# Substitutions in a minibinder against Ricinus communis agglutinin

The site considered here, on a ricin B-type lectin domain of Ricinus communis agglutinin, poses a mixed chemical problem. It consists mostly of loops, which place an isoleucine and a tyrosine among charged arginines, hydroxyl groups and exposed backbone. A helical binder, here of 77 residues, has to cover the nonpolar surface while supplying partners for the polar groups that it shields from water.

Target sequence: PEPIVRIVGRNGLCVDVTGEEFFDGNPIQLWPCKSNTDWNQLWTLRKDSTIRSNGKCLTISKSSPRQQVVIYNCSTATVGATRWQIWDNRTIINPRSGLVLAATSGNSGTKLTVQTNIYAVSQGWLPT

Starting binder sequence: MVEYISWEEIDRILEIFAARARRMSPEDREELSALAENMDEAWEAGGQEGIDAWVEGLSESERRLYESVLAEFEALR

Here is the predicted structure of the unmutated complex.
């Protein structure tokens, strides 16, 4: 079975769909980790390399550094924009762009982006 | 680039940090990666003014490392 995880990043905060709203393009953020069954911090690691919350995909908005990561419809999004690899060194990389999931601030509400992989703590993620 | 760093230049500087870090073990690159992250955070917080203030607070070893990266950036312009 495909695992369902929370994804923990800097300062122990979780990858979170902002405001529990799943409209296409809604930003992904850092937020205090929940212990409930709310969908917006639960991510299915699919065999097709997509990472899905409530059936929608973690998606880069553009293949450039500092561009936001959003929730988006998996079927209508550009295919390369929804694919991720999770490396043993806690990097989550979008292979088409070569950019990695990053939080450039450690505060709750920080919107997640893709960034140049500098192996920083801001770019370390742990599926749990 | 004492006077001004543009948005695109900050990303190019980060690429130099990235290239160096890629060649190093996790243990060896810890300082380099932290320096890159701190520079980026200072830029995000305050642009050039943020960078200027951050640079004033660097230790001697951090400053040497940062200046080495900037020298490489200038050579590649």
């Amino acid at each position: 079975p495909e695992p369902i995880v929370r994804i923990v990043g800097r300062n122990g905060l979780c990858v979170d769909v902002t405001g529990e709203e799943f409209f296409d393009g809604n930003p992904i953020q850092l937020w205090p980790c929940k212990s409930n069954t709310d969908w917006n911090q639960l991510w299915t690691l699919r065999k097709d390399s997509t990472i899905r919350s409530n059936g929608k995909c973690l998606t880069i908005s553009k293949s450039s550094p500092r561009q936001q990561v959003v929730i988006y419809n998996c079927s209508t999004a550009t295919v390369g924009a929804t694919r991720w690899q999770i490396w043993d060194n806690r990097t989550i990389i979008n292979p088409r762009s070569g950019l990695v999931l990053a939080a450039t601030s450690g505060n709750s509400g920080t919107k997640l982006t893709v960034q140049t992989n500098i192996y920083a703590v801001s770019q370390g993620w742990l599926p749990t | 680039m004492v006077e001004y760093i543009s948005w695109e230049e900050i990303d190019r500087i980060l690429e130099i940090f990235a290239a160096r870090a890629r060649r190093m073990s996790p243990e060896d690159r810890e300082e380099l990666s932290a320096l890159a992250e701190n520079m980026d955070e200072a830029w995000e917080a305050g642009g050039q003014e943020g960078i200027d203030a951050w640079v004033e607070g660097l230790s001697e070893s951090e400053r040497r490392l940062y200046e080495s990266v900037l020298a490489e950036f200038e050579a590649l312009r």

All structures and all effects on binding described below come from computational prediction, not from laboratory measurement.

The starting binder meets the target with its first two helices. Binder L14 and A36 rest against target I118, binder A21 and R29 against target Y119, and binder W7, D11, D40 and E44 gather around target R66. Each variant is made from, and compared with, the parent sequence, meaning the best design up to that point.

## 1. D11R+A21Y

The D11R+A21Y variant is predicted to bind far less strongly. In helix 1 of the parent sequence, D11 lies against target P65 and forms a salt bridge with target R66, while A21 touches target Y119. The variant has no reliable bound pose. Repulsion between arginines and crowding by the new tyrosine are both plausible, but their effects cannot be separated.

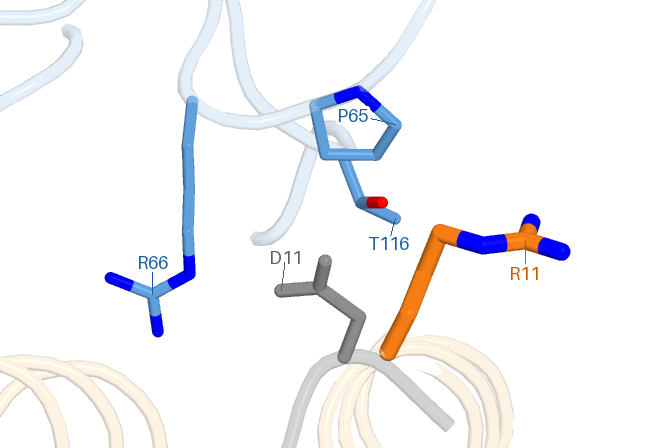
D11R beside target P65, R66 and T116, with the old side chain in gray, the new one in orange and target residues in blue. Each close-up shows one of several predicted models, with close polar atoms joined by dashes; the text follows the consensus of the predictions, so the two can differ.

## 2. A18L

A18L is predicted to weaken binding to the target greatly. A18, in helix 1, lightly brushes the target loop from T116 to Y119, and with leucine the model cannot place the binder with any certainty. The helix probably passes too close to this loop to admit a larger side chain.

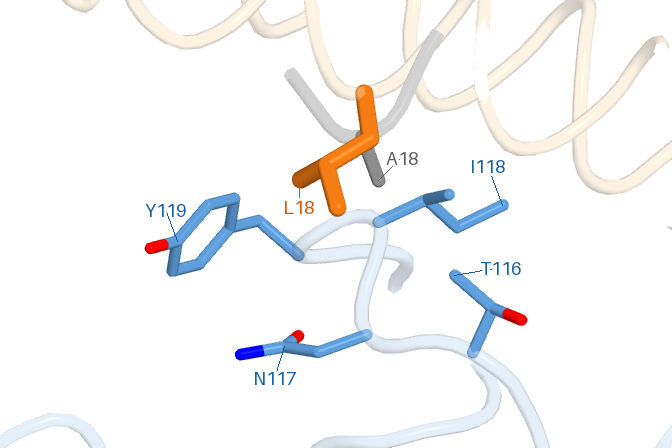
A18L beside target T116, N117, I118 and Y119.

## 3. V69F

With V69F in place, the binder is expected to bind much more loosely. V69 lies in helix 4 and has no persistent contact with the target, yet the variant loses a well-defined pose. The contacts do not explain this, although a bulky ring might disturb the binder's own fold.

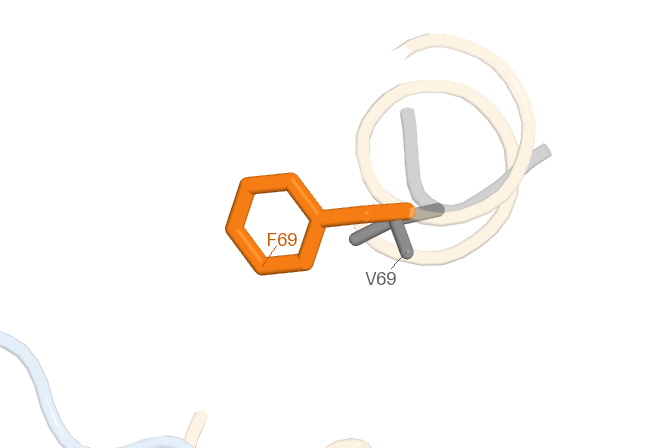
V69F, with the old binder superimposed on the new pose and no target residue near enough to draw.

## 4. S33M

The modelled grip of the S33M variant on the target loosens sharply. S33, in helix 2, forms a hydrogen bond to the backbone of target I118, whereas the variant gives no dependable complex. Methionine lacks the hydroxyl and is considerably longer, so it likely removes a polar anchor and crowds the loop as well.

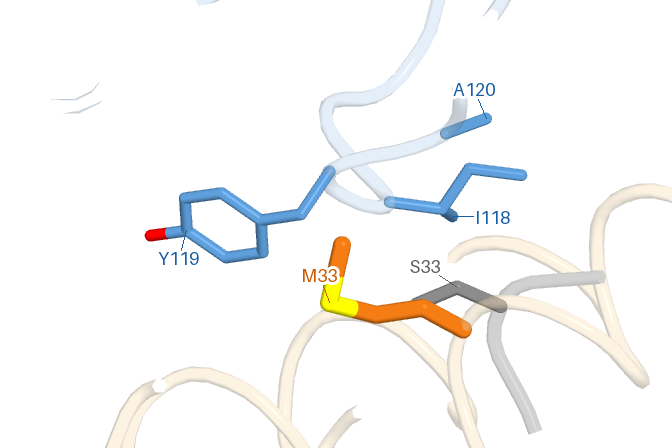
S33M beside target I118, Y119 and A120.

## 5. D40N

The D40N variant is predicted to bind more strongly and becomes the parent sequence. In helix 2, the salt bridge from D40 to target R66 gives way to a hydrogen bond from N40. Binder D11 and E44 already pair with that arginine, so a neutral amide may keep a useful contact while easing repulsion among neighbouring carboxylates.

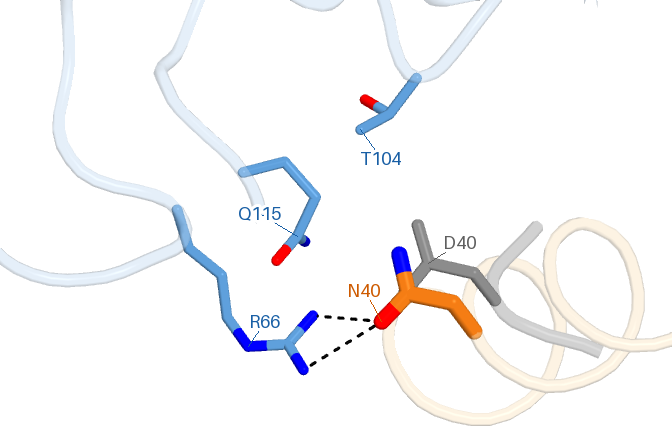
D40N beside target R66, T104 and Q115.

## 6. I10M+R22P

I10M+R22P greatly weakens computed binding. Both positions are in helix 1. M10 only grazes target R66, as I10 does, and P22 gives up the light contact of R22 with target Y119. Packing also disappears between binder R29 and target Y119, and between binder A36 and target I118. Proline, which cannot donate a backbone hydrogen bond, may distort the helix, but this variant isolates neither substitution.

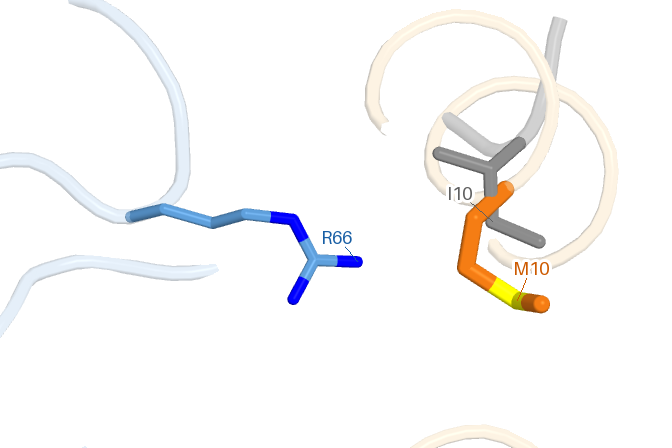
I10M beside target R66.

## 7. S33D

Once S33D is introduced, the binder is predicted to hold the target far more loosely. The serine's hydrogen bond to the backbone of target I118 has no identifiable replacement, since the binder's placement becomes uncertain. Aspartate is fairly short, but it is larger than serine, normally cannot donate a hydrogen bond, and carries a charge that is probably costly to bury here.

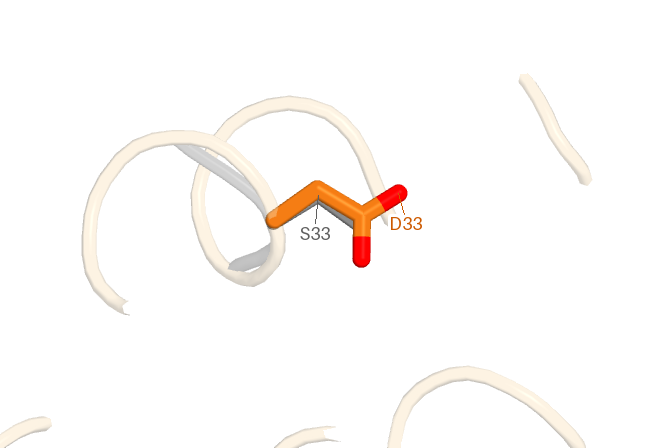
S33D, with the old binder overlaid on the new pose and no target residue close enough to show.

## 8. R29Y

The predicted grip of the R29Y variant slackens markedly. Position 29, in helix 2, lies against target Y119 as either arginine or tyrosine, so the contacts leave the loss unexplained. A flexible, positively charged side chain may suit the target's aromatic ring better than a second ring does.

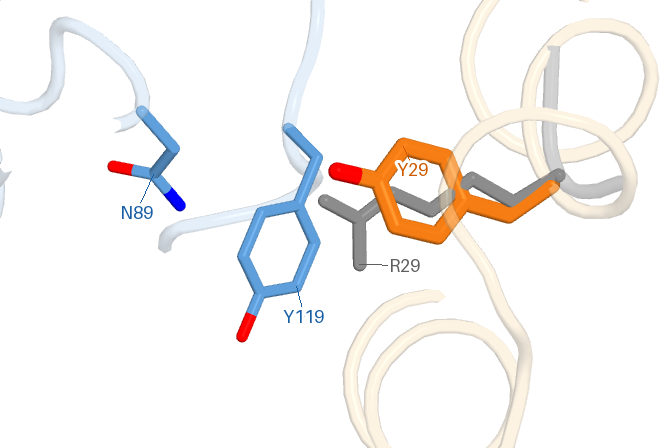
R29Y beside target N89 and Y119.

## 9. E44W

The E44W variant is expected to bind about as strongly as the parent sequence, which is retained. In helix 2, a salt bridge to target R66 is exchanged for tryptophan packing against the same residue. Binder N40 loses its hydrogen bond to target R66, and binder E41 its salt bridge to target R10. Contact between the indole and the arginine may roughly offset these polar losses.

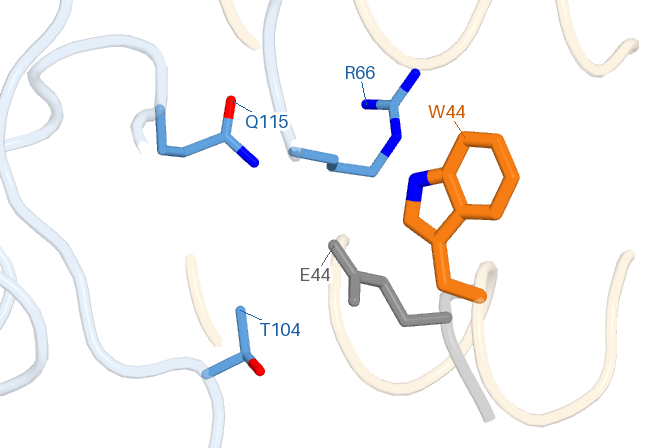
E44W beside target R66, T104 and Q115.

## 10. M1S+I10M

M1S+I10M is predicted to strengthen binding, and both substitutions enter the parent sequence. Position 1, in the N-terminal loop, makes no lasting target contact in either form, and position 10 in helix 1 still only skims target R66. The contacts therefore do not account for the gain, and neither substitution can be credited alone.

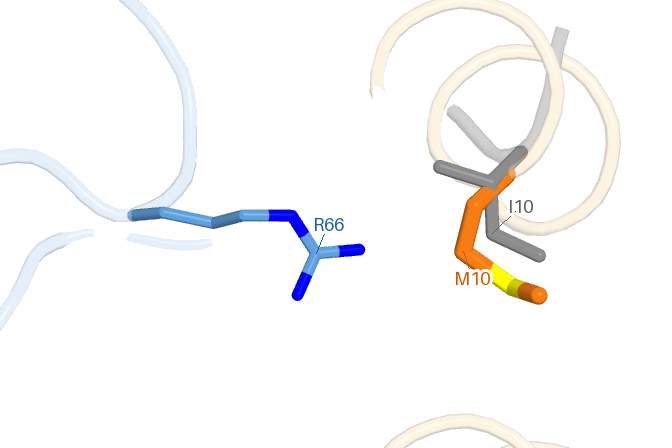
I10M next to target R66.

## 11. A18G

With A18G, the binder is computed to bind more tightly, and this substitution is carried forward. Glycine in helix 1 keeps light contact with target N117, I118 and Y119 but no longer reaches T116, and binder E15 loses its hydrogen bond to that threonine. Although glycine usually destabilizes a helix, removing the methyl group may let this one settle against the loop, consistent with the large loss for A18L.

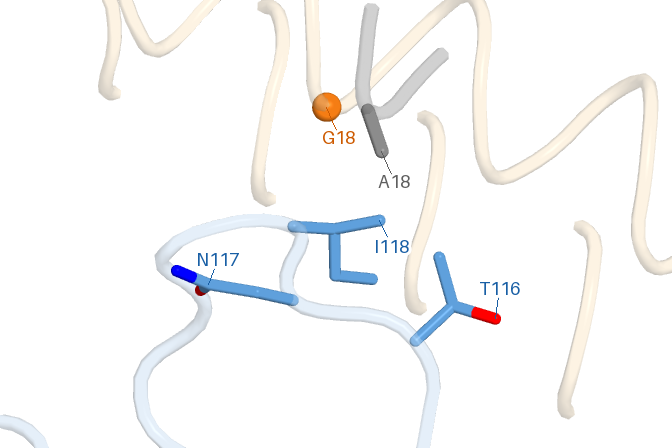
A18G beside target T116, N117 and I118.

## 12. A36I+E41S

The grip of the A36I+E41S variant is predicted to loosen greatly. In helix 2 of the parent sequence, A36 sits against target I118, while E41 by now has only glancing contact with target R10 and T104. No trustworthy pose emerges for the variant. Isoleucine may be too large for the alanine's space, although a contribution from E41S cannot be excluded.

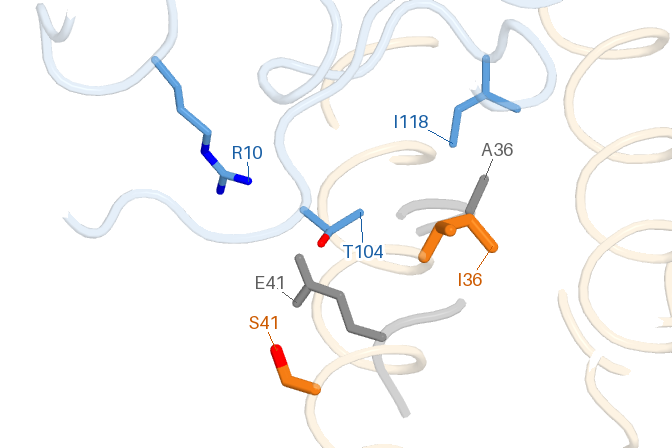
A36I+E41S beside target R10, T104 and I118.

## 13. R22P

The R22P variant is predicted to bind less strongly. R22 now packs against target Y119, and proline does too, but other contacts shift. Binder E15 and R29 lose their packing with target T116 and Y119 respectively, and binder E37 loses its hydrogen bond to the backbone of target S122. Binder S33 gains contact with target A120. Such scattered changes suggest that proline alters helix 1 and the seating of the binder, as it may also do in variant 6.

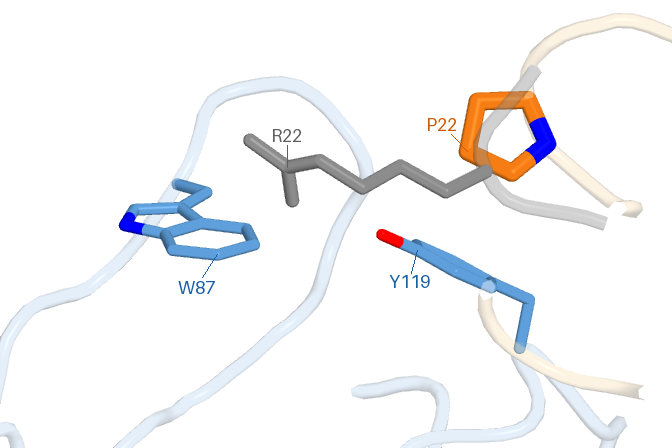
R22P beside target W87 and Y119.

## 14. S33Q

S33Q severely weakens modelled binding. Glutamine can form hydrogen bonds, yet replacing the serine that bonds to the backbone of target I118 leaves no convincing complex. Taken with S33M and S33D, this suggests that polarity is insufficient and that the position needs serine's short reach.

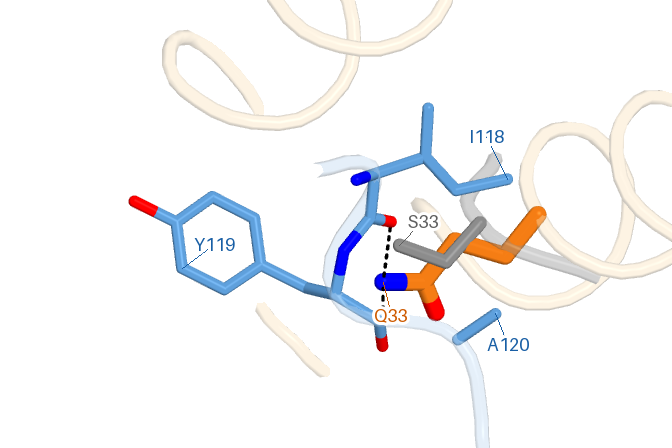
S33Q beside target I118, Y119 and A120.

## 15. R22E+R29L

Carrying R22E+R29L, the binder is expected to bind more loosely. Both new side chains, in helices 1 and 2, still lie against target Y119, and binder S33 gains packing with target A120. Contact alone thus seems insufficient. Losing positive charge near the aromatic ring may matter, though the share of each substitution is unknown.

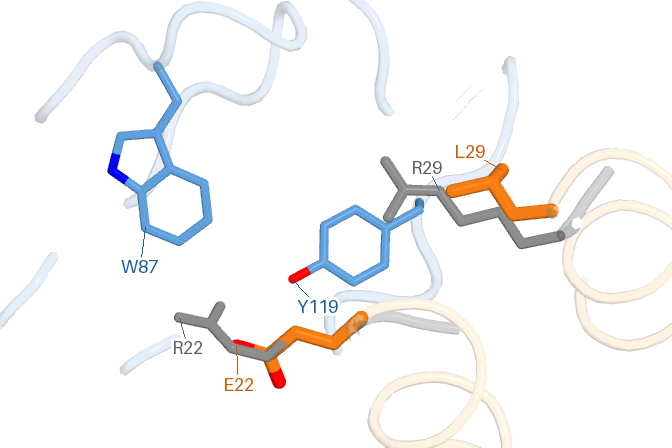
R22E+R29L beside target W87 and Y119.

## 16. R22V+A36V

The computed grip of the R22V+A36V variant loosens drastically. In the parent sequence, R22 contacts target Y119 and A36 contacts target I118, whereas the variant cannot be reliably positioned. Valine branches close to the backbone, which suits helices poorly and could crowd position 36, as proposed for isoleucine. Either substitution, or both, may be responsible.

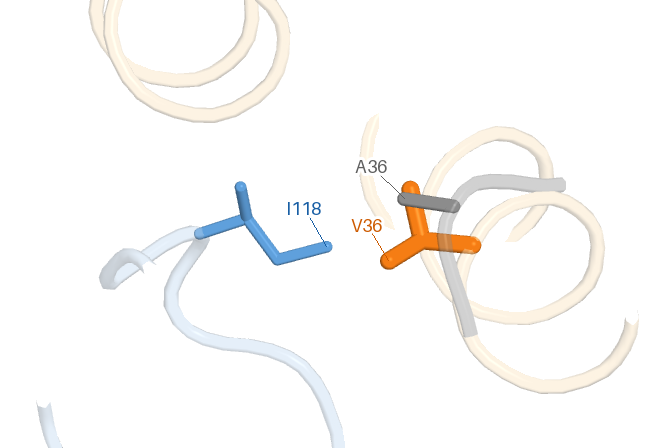
A36V beside target I118, with the old binder superimposed on the new pose.

## 17. G18I

The G18I variant is predicted to bind far less strongly. Glycine's light contacts with target N117, I118 and Y119 give way to a poorly defined complex. Glycine outperforms alanine, while leucine and isoleucine both bring large losses, which points to a lack of room between helix 1 and this loop.

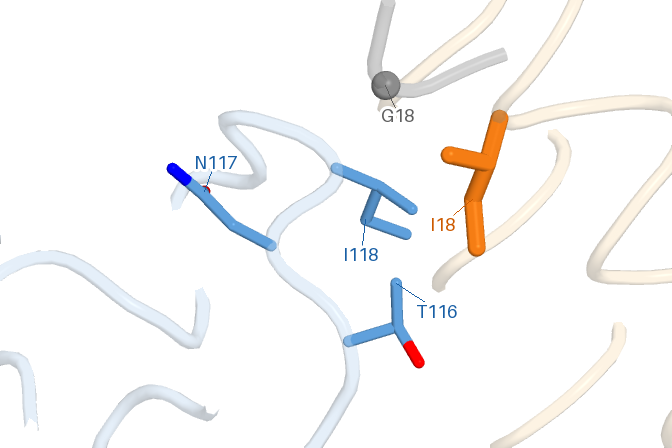
G18I beside target T116, N117 and I118.

## 18. R29W

R29W is predicted to weaken binding greatly. Where arginine packs against target Y119, tryptophan only brushes that residue and target N89. Binder S33 gains contact with target A120, but binder E15 loses packing with target T116, and the hydrogen bonds from binder E37 to the target S122 backbone and from binder N40 to target R66 disappear. Together with R29Y, this suggests that a rigid ring fits position 29 poorly.

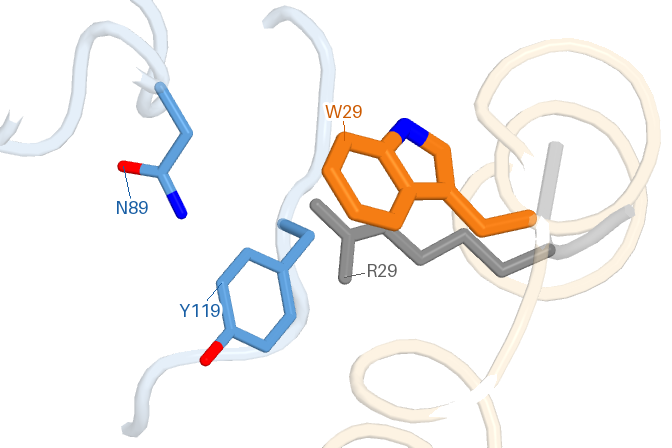
R29W beside target N89 and Y119.

## The preferred design and what the target requires

The best design of the series is variant 11, which carries M1S+I10M+A18G+D40N. It has a well-defined modelled interface and is predicted to bind far better than the starting binder.

Final binder sequence: SVEYISWEEMDRILEIFGARARRMSPEDREELSALAENMNEAWEAGGQEGIDAWVEGLSESERRLYESVLAEFEALR

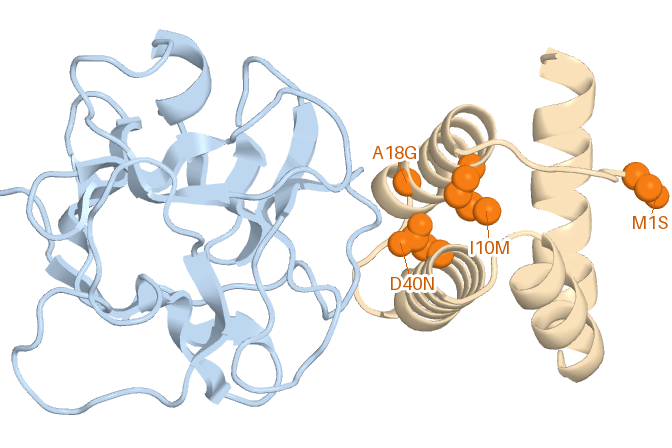
The whole final complex, with the target in pale blue, the binder in pale orange and side chains that differ from the start as orange spheres.

The predictions favor a binder that fits closely against the target loop from T116 to S122. Binder L14 and A36 cover target I118, binder L14 and E15 meet target T116, and binder E37 lies against target A120 while forming hydrogen bonds to target S122. Small residues are preferred along this loop: glycine at binder position 18, serine at 33 for its bond to the target backbone, and probably alanine at 36, although that position is only varied alongside others.

On either side, the predictions favor binder A21, R22 and R29 around target Y119, and binder W7, D11, N40 and E44 around target R66. The latter group combines an aromatic ring, acidic partners and a neutral amide, with asparagine preferred over aspartate at 40 and tryptophan tolerated without gain at 44. They disfavor larger side chains at binder positions 18 and 33, aromatic rings at 29, proline at 22 and phenylalanine at 69, even though that last position lies outside the interface.